Our target was a DUF3375 family protein from Gammaproteobacteria, possibly a single domain of it: MKQRARIARYRTLREQPLWKLLAADQAPEVIGLLQTLLLDSERRLPASVLHERLQRMLDELNVDQLLRELPRTAQVYIAHWLTQGWLERRLPEGAQQEEYELSTQAIQAIRFADGLEWTVRI

We began with this antibody Fv: VH: EVQLVESGGGLVQPGGSLRLSCAASGFTSKTYETHWVRQAPGKGLEWVASIFNVDGFTYYADSVKGRFTISADTSKNTAYLQMNSLRAEDTAVYYCARIVYDFDKDYFDQTEYWGQGTLVTVSS VL: DIQMTQSPSSLSASVGDRVTITCRASQDIYYYLAWYQQKPGKAPKLLIYSATYLQSGVPSRFSGSRSGTDFTLTISSLQPEDFATYYCQQLDSSTGLRTFGQGTKVEIK

Modelled complex:
Amino acid sequence: MKQRARIARYRTLREQPLWKLLAADQAPEVIGLLQTLLLDSERRLPASVLHERLQRMLDELNVDQLLRELPRTAQVYIAHWLTQGWLERRLPEGAQQEEYELSTQAIQAIRFADGLEWTVRI
Amino acid sequence: EVQLVESGGGLVQPGGSLRLSCAASGFTSKTYETHWVRQAPGKGLEWVASIFNVDGFTYYADSVKGRFTISADTSKNTAYLQMNSLRAEDTAVYYCARIVYDFDKDYFDQTEYWGQGTLVTVSS
Amino acid sequence: DIQMTQSPSSLSASVGDRVTITCRASQDIYYYLAWYQQKPGKAPKLLIYSATYLQSGVPSRFSGSRSGTDFTLTISSLQPEDFATYYCQQLDSSTGLRTFGQGTKVEIK
């Protein structure tokens, strides 16, 4: 039956990093942090810089009780985002430490979510 | 089903070495961290060291830095604590603990598992 | 280094009492504080993480709060199984180091 084959295909596709990011319960927080860290200005960061910047952002968010949607440390989230396929790491030739960047599918997810703003017009 | 078992404790003289093991079984999570926590007889808890499985980063308490090394063998699902230059104040029950993250159910959800501890006695 | 001052070191209480235990940090640790329970001869058990989040499977009579660098564990109605020693644990997010408070023994009155 055509509908069974289509459903099976979409059940497989929803395991892709892009789908997982958009479907995550904390998608607004994760997308906002990833966009700020690795899309707005610098597309790659050394590991130590990413960890420090993310931790500072989390510390600032956790000062206000209202924004405690991400209560863990930067180390935990970076590990999770690597596992989900939203971050990638590489050791460039001559670099002193690994660099982190968004995966292609994470970029696509963030740009899709950011583009939803255009569907709300006067 | 889910279990952490410490081993390798015993009696050792000051200046000696000992390697503790923490064997894990029944775990399916891909994101976790392993900690060693010790408790001297009649005393409180002291965190010793930790390691993250995904990236291998390690952290040590100042009291053990340079003397102890935490490591893990993911293929054997076992963490280790190599203890060198042991001192009398290292005498304690050593617990291993694993913090396991389940981001699929709840982004905040974690489960923390502890072993029953292994005694290390450093005495002349 | 961050020092944690846990108080009291011991207290006596009756079943049904409201019990309050405090930890004070020597500097801002944001919400990076956990509360543990330990019974004699047993490994510690996590109760509260990130200062205020109740661990799954922990009874709702346990709660945590933060006011600046002061952190509080509250047991709203003490039960017989709650007689234990309680520890706070802070995480220094800049170094990855962790420190336990010295503990509070809750005893039957």
């Amino acid at each position: 039956m055509k509908q069974r084959a289509r459903i099976a295909r979409y059940r497989t596709l929803r395991e892709q990093p892009l789908w997982k990011l958009l479907a995550a319960d904390q998608a607004p927080e994760v997308i906002g942090l990833l966009q700020t860290l690795l899309l707005d200005s610098e597309r790659r960061l050394p590991a130590s810089v990413l960890h420090e910047r993310l931790q500072r952002m989390l510390d600032e968010l956790n000062v206000d009780q209202l924004l405690r949607e991400l209560p863990r440390t930067a180390q935990v989230y970076i590990a999770h985002w690597l596992t989900q396929g939203w971050l990638e790491r590489r050791l460039p030739e001559g670099a002193q430490q690994e660099e982190y960047e968004l995966s292609t599918q994470a970029i696509q997810a963030i740009r899709f979510a950011d583009g939803l703003e255009w569907t709300v017009r006067i | 089903e889910v279990q952490l078992v410490e081993s390798g404790g015993g009696l050792v003289q000051p200046g000696g070495s000992l390697r503790l093991s923490c064997a894990a079984s029944g775990f399916t999570s891909k994101t976790y961290e392993t900690h060693w926590v010790r408790q001297a007889p009649g005393k409180g808890l002291e965190w010793v060291a930790s390691i993250f499985n995904v990236d291998g980063f390690t952290y040590y308490a100042d009291s053990v830095k340079g003397r102890f090394t935490i490591s893990a063998d993911t293929s054997k699902n076992t963490a280790y604590l190599q203890m060198n230059s042991l001192r009398a104040e290292d005498t304690a029950v050593y617990y291993c603990a694993r913090i396991v993250y389940d981001f699929d159910k709840d982004y905040f959800d974690q489960t923390e598992y502890w072993g029953q501890g292994t005694l290390v006695t450093v005495s002349s | 280094d961050i020092q944690m001052t846990q108080s009291p070191s011991s207290l006596s209480a009756s079943v049904g009492d409201r019990v309050t235990i405090t930890c004070r940090a020597s500097q801002d640790i944001y919400y990076y504080l956990a509360w543990y329970q330990q019974k004699p001869g047993k490994a510690p058990k996590l109760l509260i993480y990130s200062a205020t989040y109740l661990q799954s499977g922990v009874p709702s009579r346990f709660s945590g709060s933060r006011s600046g660098t002061d952190f509080t564990l509250t047991i709203s109605s003490l039960q017989p199984e709650d007689f234990a020693t309680y520890y706070c644990q802070q995480l220094d997010s800049s170094t990855g180091l962790r420190t336990f408070g010295q503990g509070t023994k809750v005893e039957i009155k």

The site was mostly helical. VH lay against the target's stretch from Q75 to T83, VL faced Q55, D59 and N62, and both reached the loop running from R68 to T73.

Every structure and binding outcome you will meet here was computed, not measured. Binder residues carry VH or VL, numbered sequentially along each chain, and all others are the target's. Each mutant was built on the best design so far, the reference.

## Mutant 1

We started with VL Y30G, VL L91K and VL S93D. The tyrosine had rested on D59 and V63, the leucine on T73 and the serine on Q55.

With these mutations, the binder likely ranked below the reference, which we kept. Its pose was too uncertain to read contacts from, so removing a ring and adding charges were only suspects.

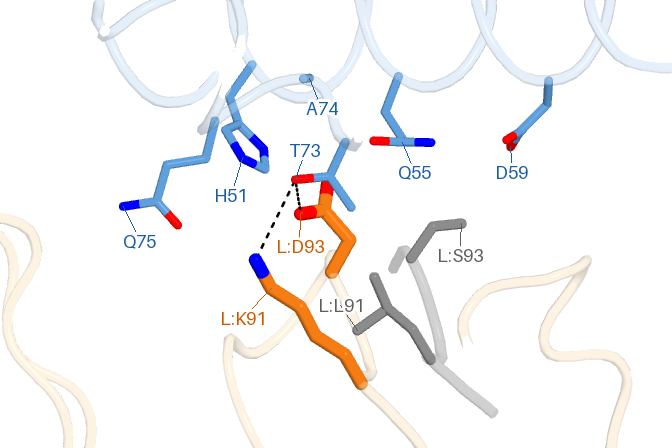
VL S93D and VL L91K near Q55, D59 and T73, with old side chains gray, new ones orange and target residues blue. Dashes in these pictures mark polar contacts in a single prediction; only those that persist from model to model count as bonds in the text.

## Mutant 2

Next came VH F57N and VL G96Y. The phenylalanine had only grazed H51 and Q75, and the glycine had no lasting contact.

Of the two designs, the better predicted binder was the mutant, our new reference. The asparagine hardly reached Q75, but the tyrosine hydrogen-bonded to Q55 and packed against T73 and Q75. Filling unused space plausibly helped, though the mutations were not tested apart.

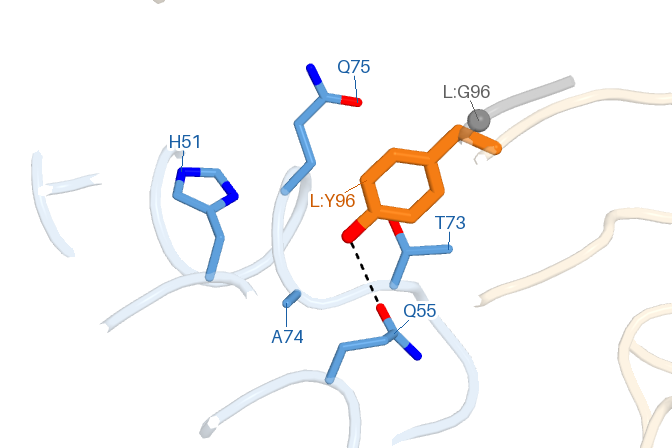
VL G96Y with Q55, T73 and Q75.

## Mutant 3

VH Y59V replaced a tyrosine hydrogen-bonded to Q75, and VL S93Q a serine that touched Q55 and bonded to D59.

For predicted binding, the pair was inconsequential, and the reference stayed. The valine lost touch with the target, while the glutamine kept only the Q55 contact. Both hydrogen bonds seemed dispensable, perhaps because water could satisfy those partners equally well.

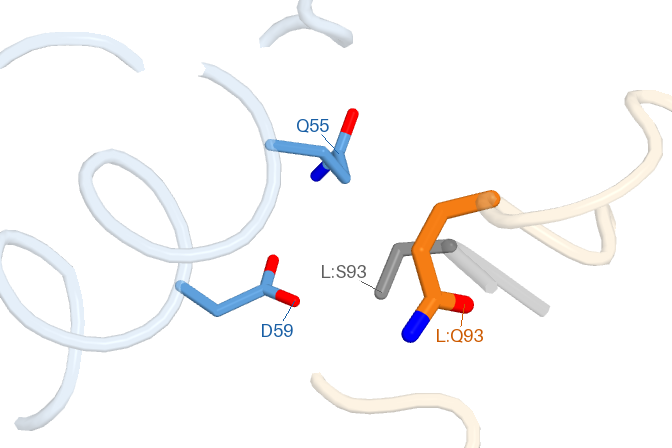
VL S93Q with Q55 and D59.

## Mutant 4

Here we had VH F103S and VL S50D. The phenylalanine had packed against V76 and H80, and the serine had brushed P71 and R72.

When we put these in, predicted affinity held, so neither was kept. VH S103 scarcely met H80, while VL D50 formed a salt bridge with R72. A gain in charge pairing may have offset lost packing, or neither mattered much.

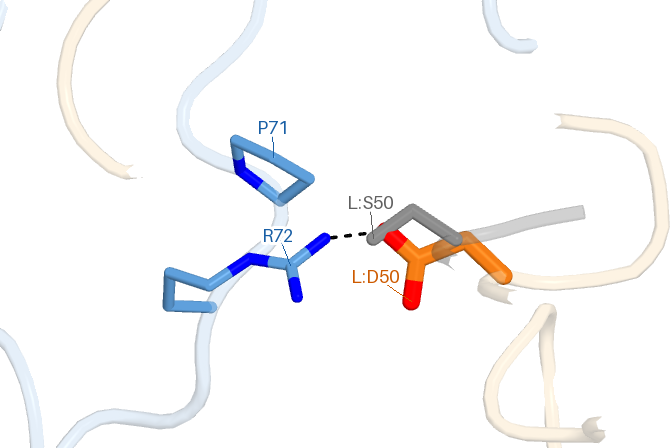
VL S50D with P71 and R72.

## Mutant 5

VH D55L removed an aspartate hydrogen-bonded to Q75, and VL S50P changed that same serine at the edge of P71 and R72.

For this mutant, modelled affinity improved, and it became the reference. The leucine settled against Q75, I78 and A79. The proline packed on P71, with a backbone hydrogen bond to Q65. Either could have helped, since both put nonpolar side chains against nonpolar surface.

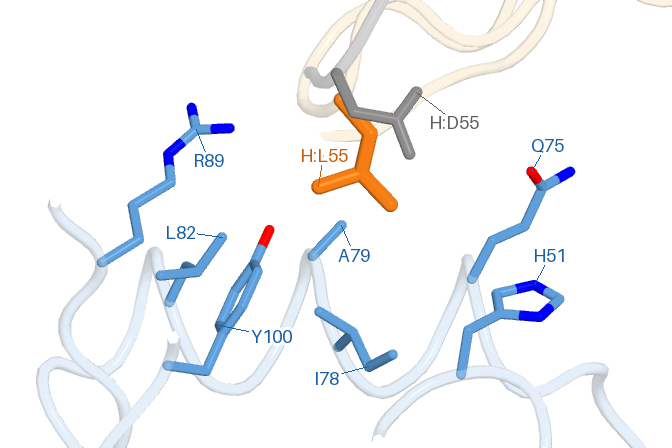
VH D55L with Q75, I78 and A79.

## Mutant 6

This mutant combined VH Y59H, VH F108L and VL Y30H. Respectively, the old rings had bonded to and packed on Q75, lain against R68 and P71, and touched D59.

With these mutations, the binder likely ranked above the reference, and we carried all three forward. VH H59 barely reached Q75, VH L108 retained P71, and VL H30 added a hydrogen bond to D59. Histidine can suit an acidic neighbor, but no single mutation could claim the gain.

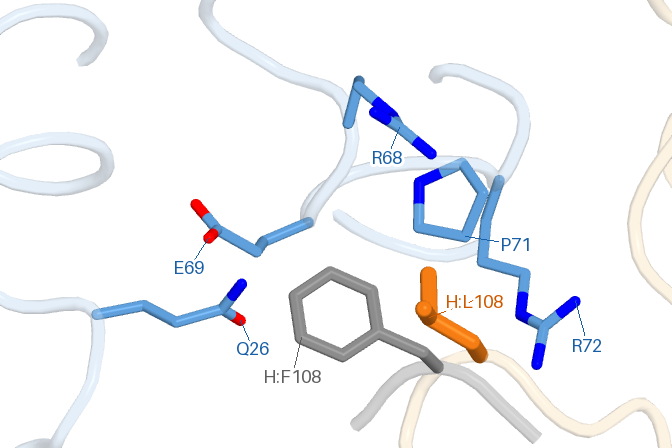
VH F108L with R68, P71 and R72.

## Mutant 7

VH Y107E came alone. In the reference, this tyrosine engaged the target only through a backbone hydrogen bond to R72.

Between the two, the mutant was the better predicted binder and took over as reference. The glutamate formed a salt bridge with R72, hydrogen-bonded to Y77, and packed against both and P71. Nearby, VH F103 also gained contact with R72. An acid long enough to reach both arginine and tyrosine probably explained the improvement.

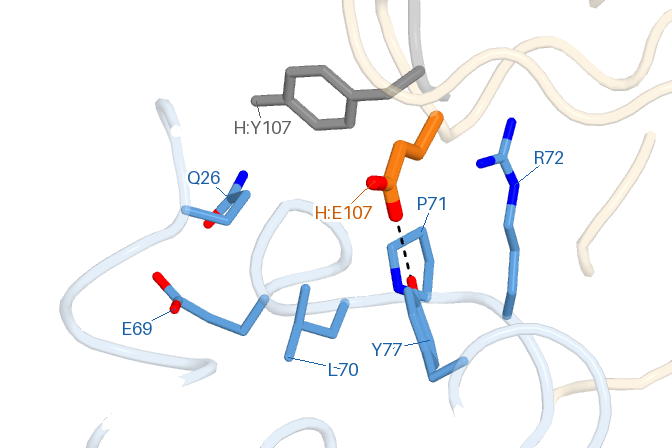
VH Y107E with P71, R72 and Y77.

## Mutant 8

VH F103H changed a ring that now lay against R72, V76, Y77 and H80.

For predicted binding, this was harmful, and we kept the phenylalanine. The histidine bonded to H80 and touched T83, but left R72, V76 and Y77. That lost packing probably counted. Serine had been tolerated here, but alongside another mutation and before VH E107 arrived, so the ring's value may have depended on its surroundings.

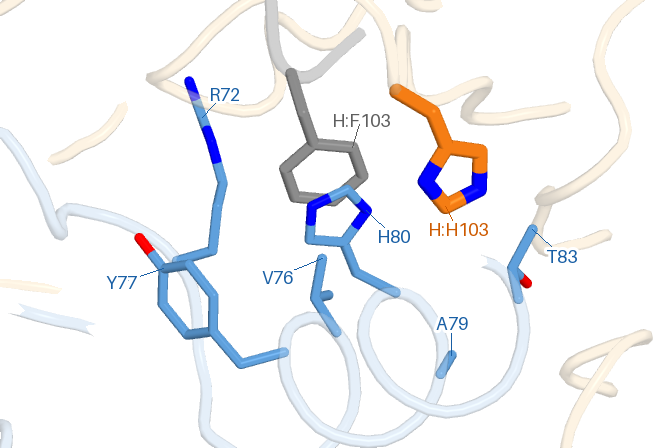
VH F103H with R72, V76, Y77 and H80.

## Mutant 9

Then came VH D109M, VL P50R and VL Y96F. The aspartate had skimmed R72, the proline now sat on L67, and the tyrosine packed on and hydrogen-bonded to H51 and the Q75 residue.

When we introduced these, predicted affinity fell sharply, and the reference stood. The methionine made a backbone bond to R72, the arginine moved to P71, and the phenylalanine kept only packing on Q75. Losing the hydroxyl, or adding positive charge near an arginine-bearing loop, could each have contributed.

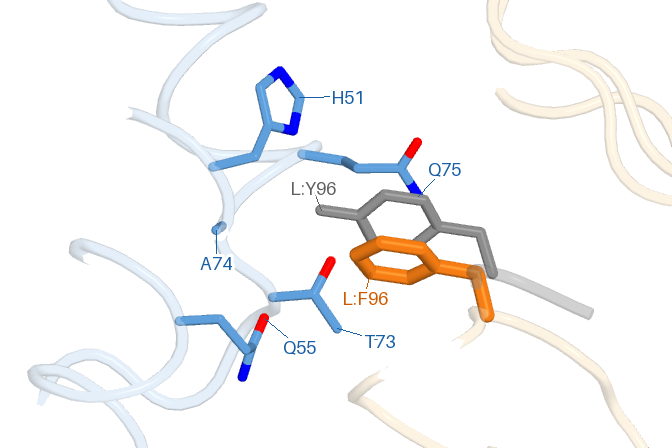
VL Y96F with H51 and Q75.

## Mutant 10

We next saw VH N57L, VH D109Q and VL Y32F. The asparagine had bonded to Q75, the aspartate had hardly met R72, and the tyrosine had bonded to Q55 while resting on T73.

For this mutant, computed affinity held steady, and nothing was adopted. Both new VH residues made only glancing contact, and VL F32 stayed on T73. The lost hydrogen bonds apparently carried little weight.

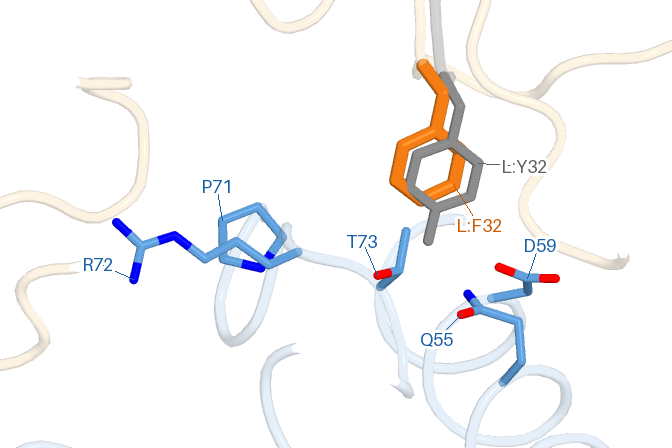
VL Y32F with Q55 and T73.

## Mutant 11

VH V54M replaced a valine that packed against A79, L82 and T83, with a backbone bond to R89.

With methionine, the binder likely ranked alongside the reference, so valine remained. The longer side chain touched only A79, while VL Y32 and VL S93 gained bonds to D59. Those may have compensated, or this position was simply forgiving.

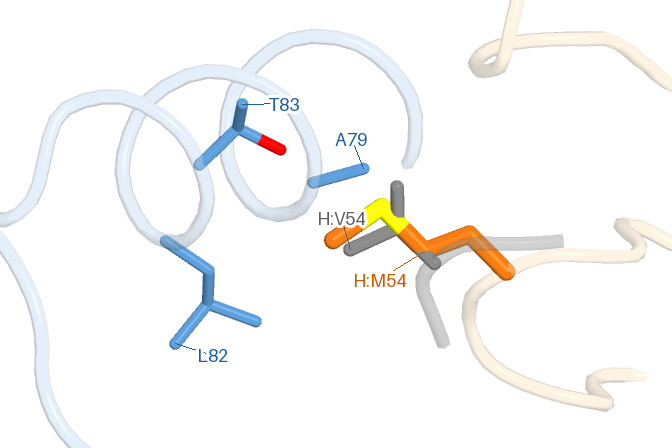
VH V54M with A79, L82 and T83.

## Mutant 12

This one carried VH F52Y, VH D102F and VH E107D. The phenylalanine had covered Q75, V76 and A79, the aspartate had a backbone bond to R72, and the glutamate held R72 and Y77.

Of the two, the reference was the better predicted binder, and it stayed. VH Y52 and VH F102 preserved the old contacts, but VH D107 made only a backbone bond to R72. The shorter acid may have lacked the reach, although it was not tested alone.

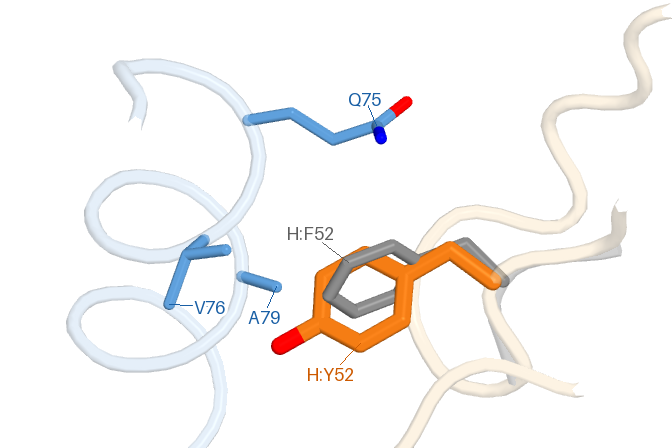
VH F52Y with Q75, V76 and A79.

## Mutant 13

VH L55D was paired with VH D106T. The leucine had packed against Q75, I78 and A79, with a backbone bond to R89, whereas the aspartate had no stable contact.

For predicted binding, the pair was very harmful and was dropped. VH D55 only grazed R89, and VH T106 stayed clear of the target. Putting a charge at a nonpolar patch was the likelier cause, though the threonine could have altered its loop.

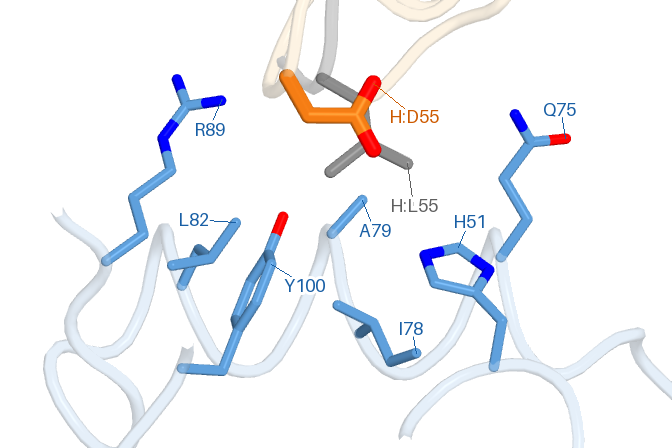
VH L55D with Q75, I78, A79 and R89.

## Mutant 14

VH F52G removed the ring over Q75, V76 and A79, and VH L108Y enlarged a residue resting on L67 and P71.

When we made both, modelled affinity held, leaving the reference in place. The glycine had no steady contact, and the tyrosine lay against R68 and P71. VH E33 picked up a hydrogen bond to Q75, which may have softened the loss of the ring.

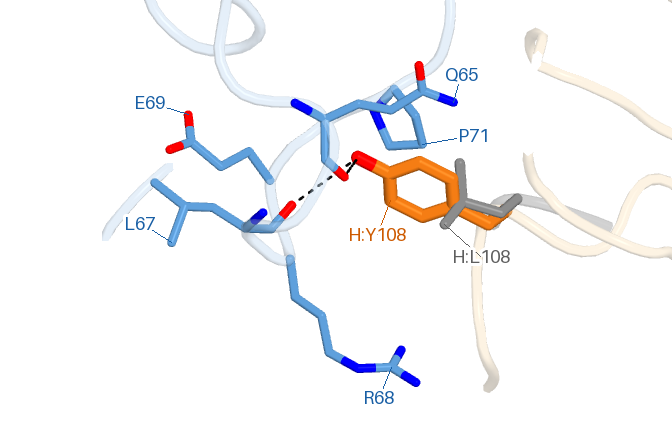
VH L108Y with L67, R68 and P71.

## Mutant 15

VH Y101R, VL Y31R and VL Y96R each exchanged tyrosine for arginine. In that order, the rings had contacted R72 and V76, N62 and L67, and H51 and Q75.

For this mutant, predicted affinity declined steeply, and we kept the tyrosines. VH R101 retained only V76, VL R31 bonded to N62 and touched P71, and VL R96 bonded to T73 and Q75. Repulsion from R68 and R72, with lost ring packing, may have outweighed those bonds.

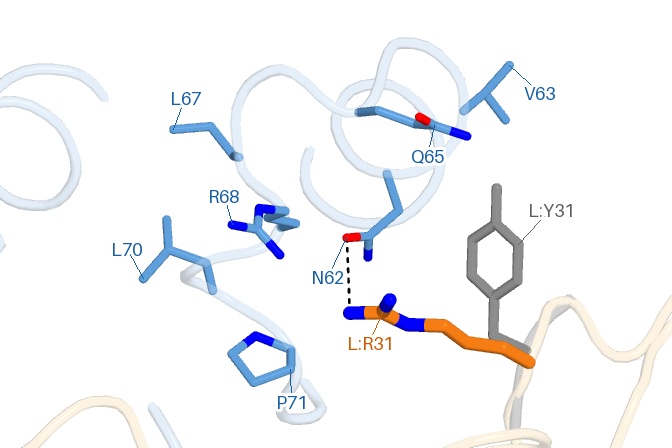
VL Y31R with N62, L67 and P71.

## Mutant 16

VH F52P changed only the phenylalanine covering Q75, V76 and A79.

With proline, the binder likely ranked level with the reference, which we retained. Proline barely met Q75, and VH E33 again bonded to that glutamine. As with glycine, the ring appeared replaceable despite its broad contact.

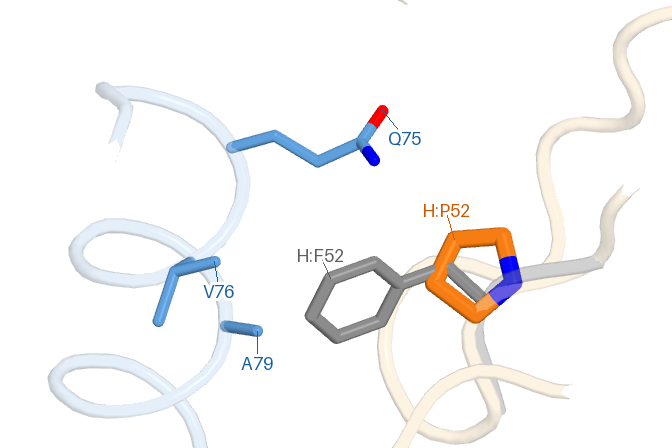
VH F52P with Q75, V76 and A79.

## What the target wanted

The best design was mutant 7, predicted to bind far better than the start, with a confidently modelled interface. It carried D55L, F57N, Y59H, Y107E and F108L in VH, and Y30H, S50P and G96Y in VL: VH: EVQLVESGGGLVQPGGSLRLSCAASGFTSKTYETHWVRQAPGKGLEWVASIFNVLGNTHYADSVKGRFTISADTSKNTAYLQMNSLRAEDTAVYYCARIVYDFDKDELDQTEYWGQGTLVTVSS VL: DIQMTQSPSSLSASVGDRVTITCRASQDIHYYLAWYQQKPGKAPKLLIYPATYLQSGVPSRFSGSRSGTDFTLTISSLQPEDFATYYCQQLDSSTYLRTFGQGTKVEIK

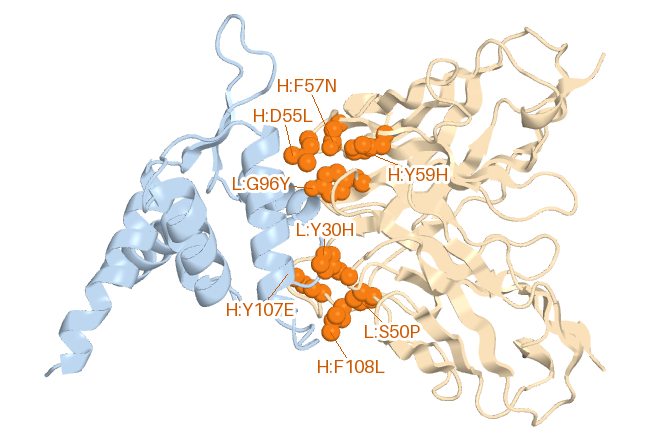
The final complex, with the target pale blue, the binder pale orange and side chains that differ from the start as orange spheres.

So what did the predictions favor? The clearest lessons, from single mutations, were glutamate at VH 107 to pair with R72 and Y77 and, beside it, phenylalanine over histidine at VH 103 to cover V76 and Y77.

Combined mutations pointed, less firmly, to leucine at VH 55 against I78 and A79, and tyrosine at VL 96 with its hydroxyl available to H51. Proline at VL 50, leucine at VH 108 and histidine at VL 30 also arrived in improved mutants. VH 52 and VH 54 tolerated change, as did several polar contacts to Q55 and Q75.

The predictions argued against a charge at VH 55, a shortened acid at VH 107, and arginines in place of the interface tyrosines or VL P50. Above all, they favored an acid that reached R72, flanked by nonpolar packing along the target's helix.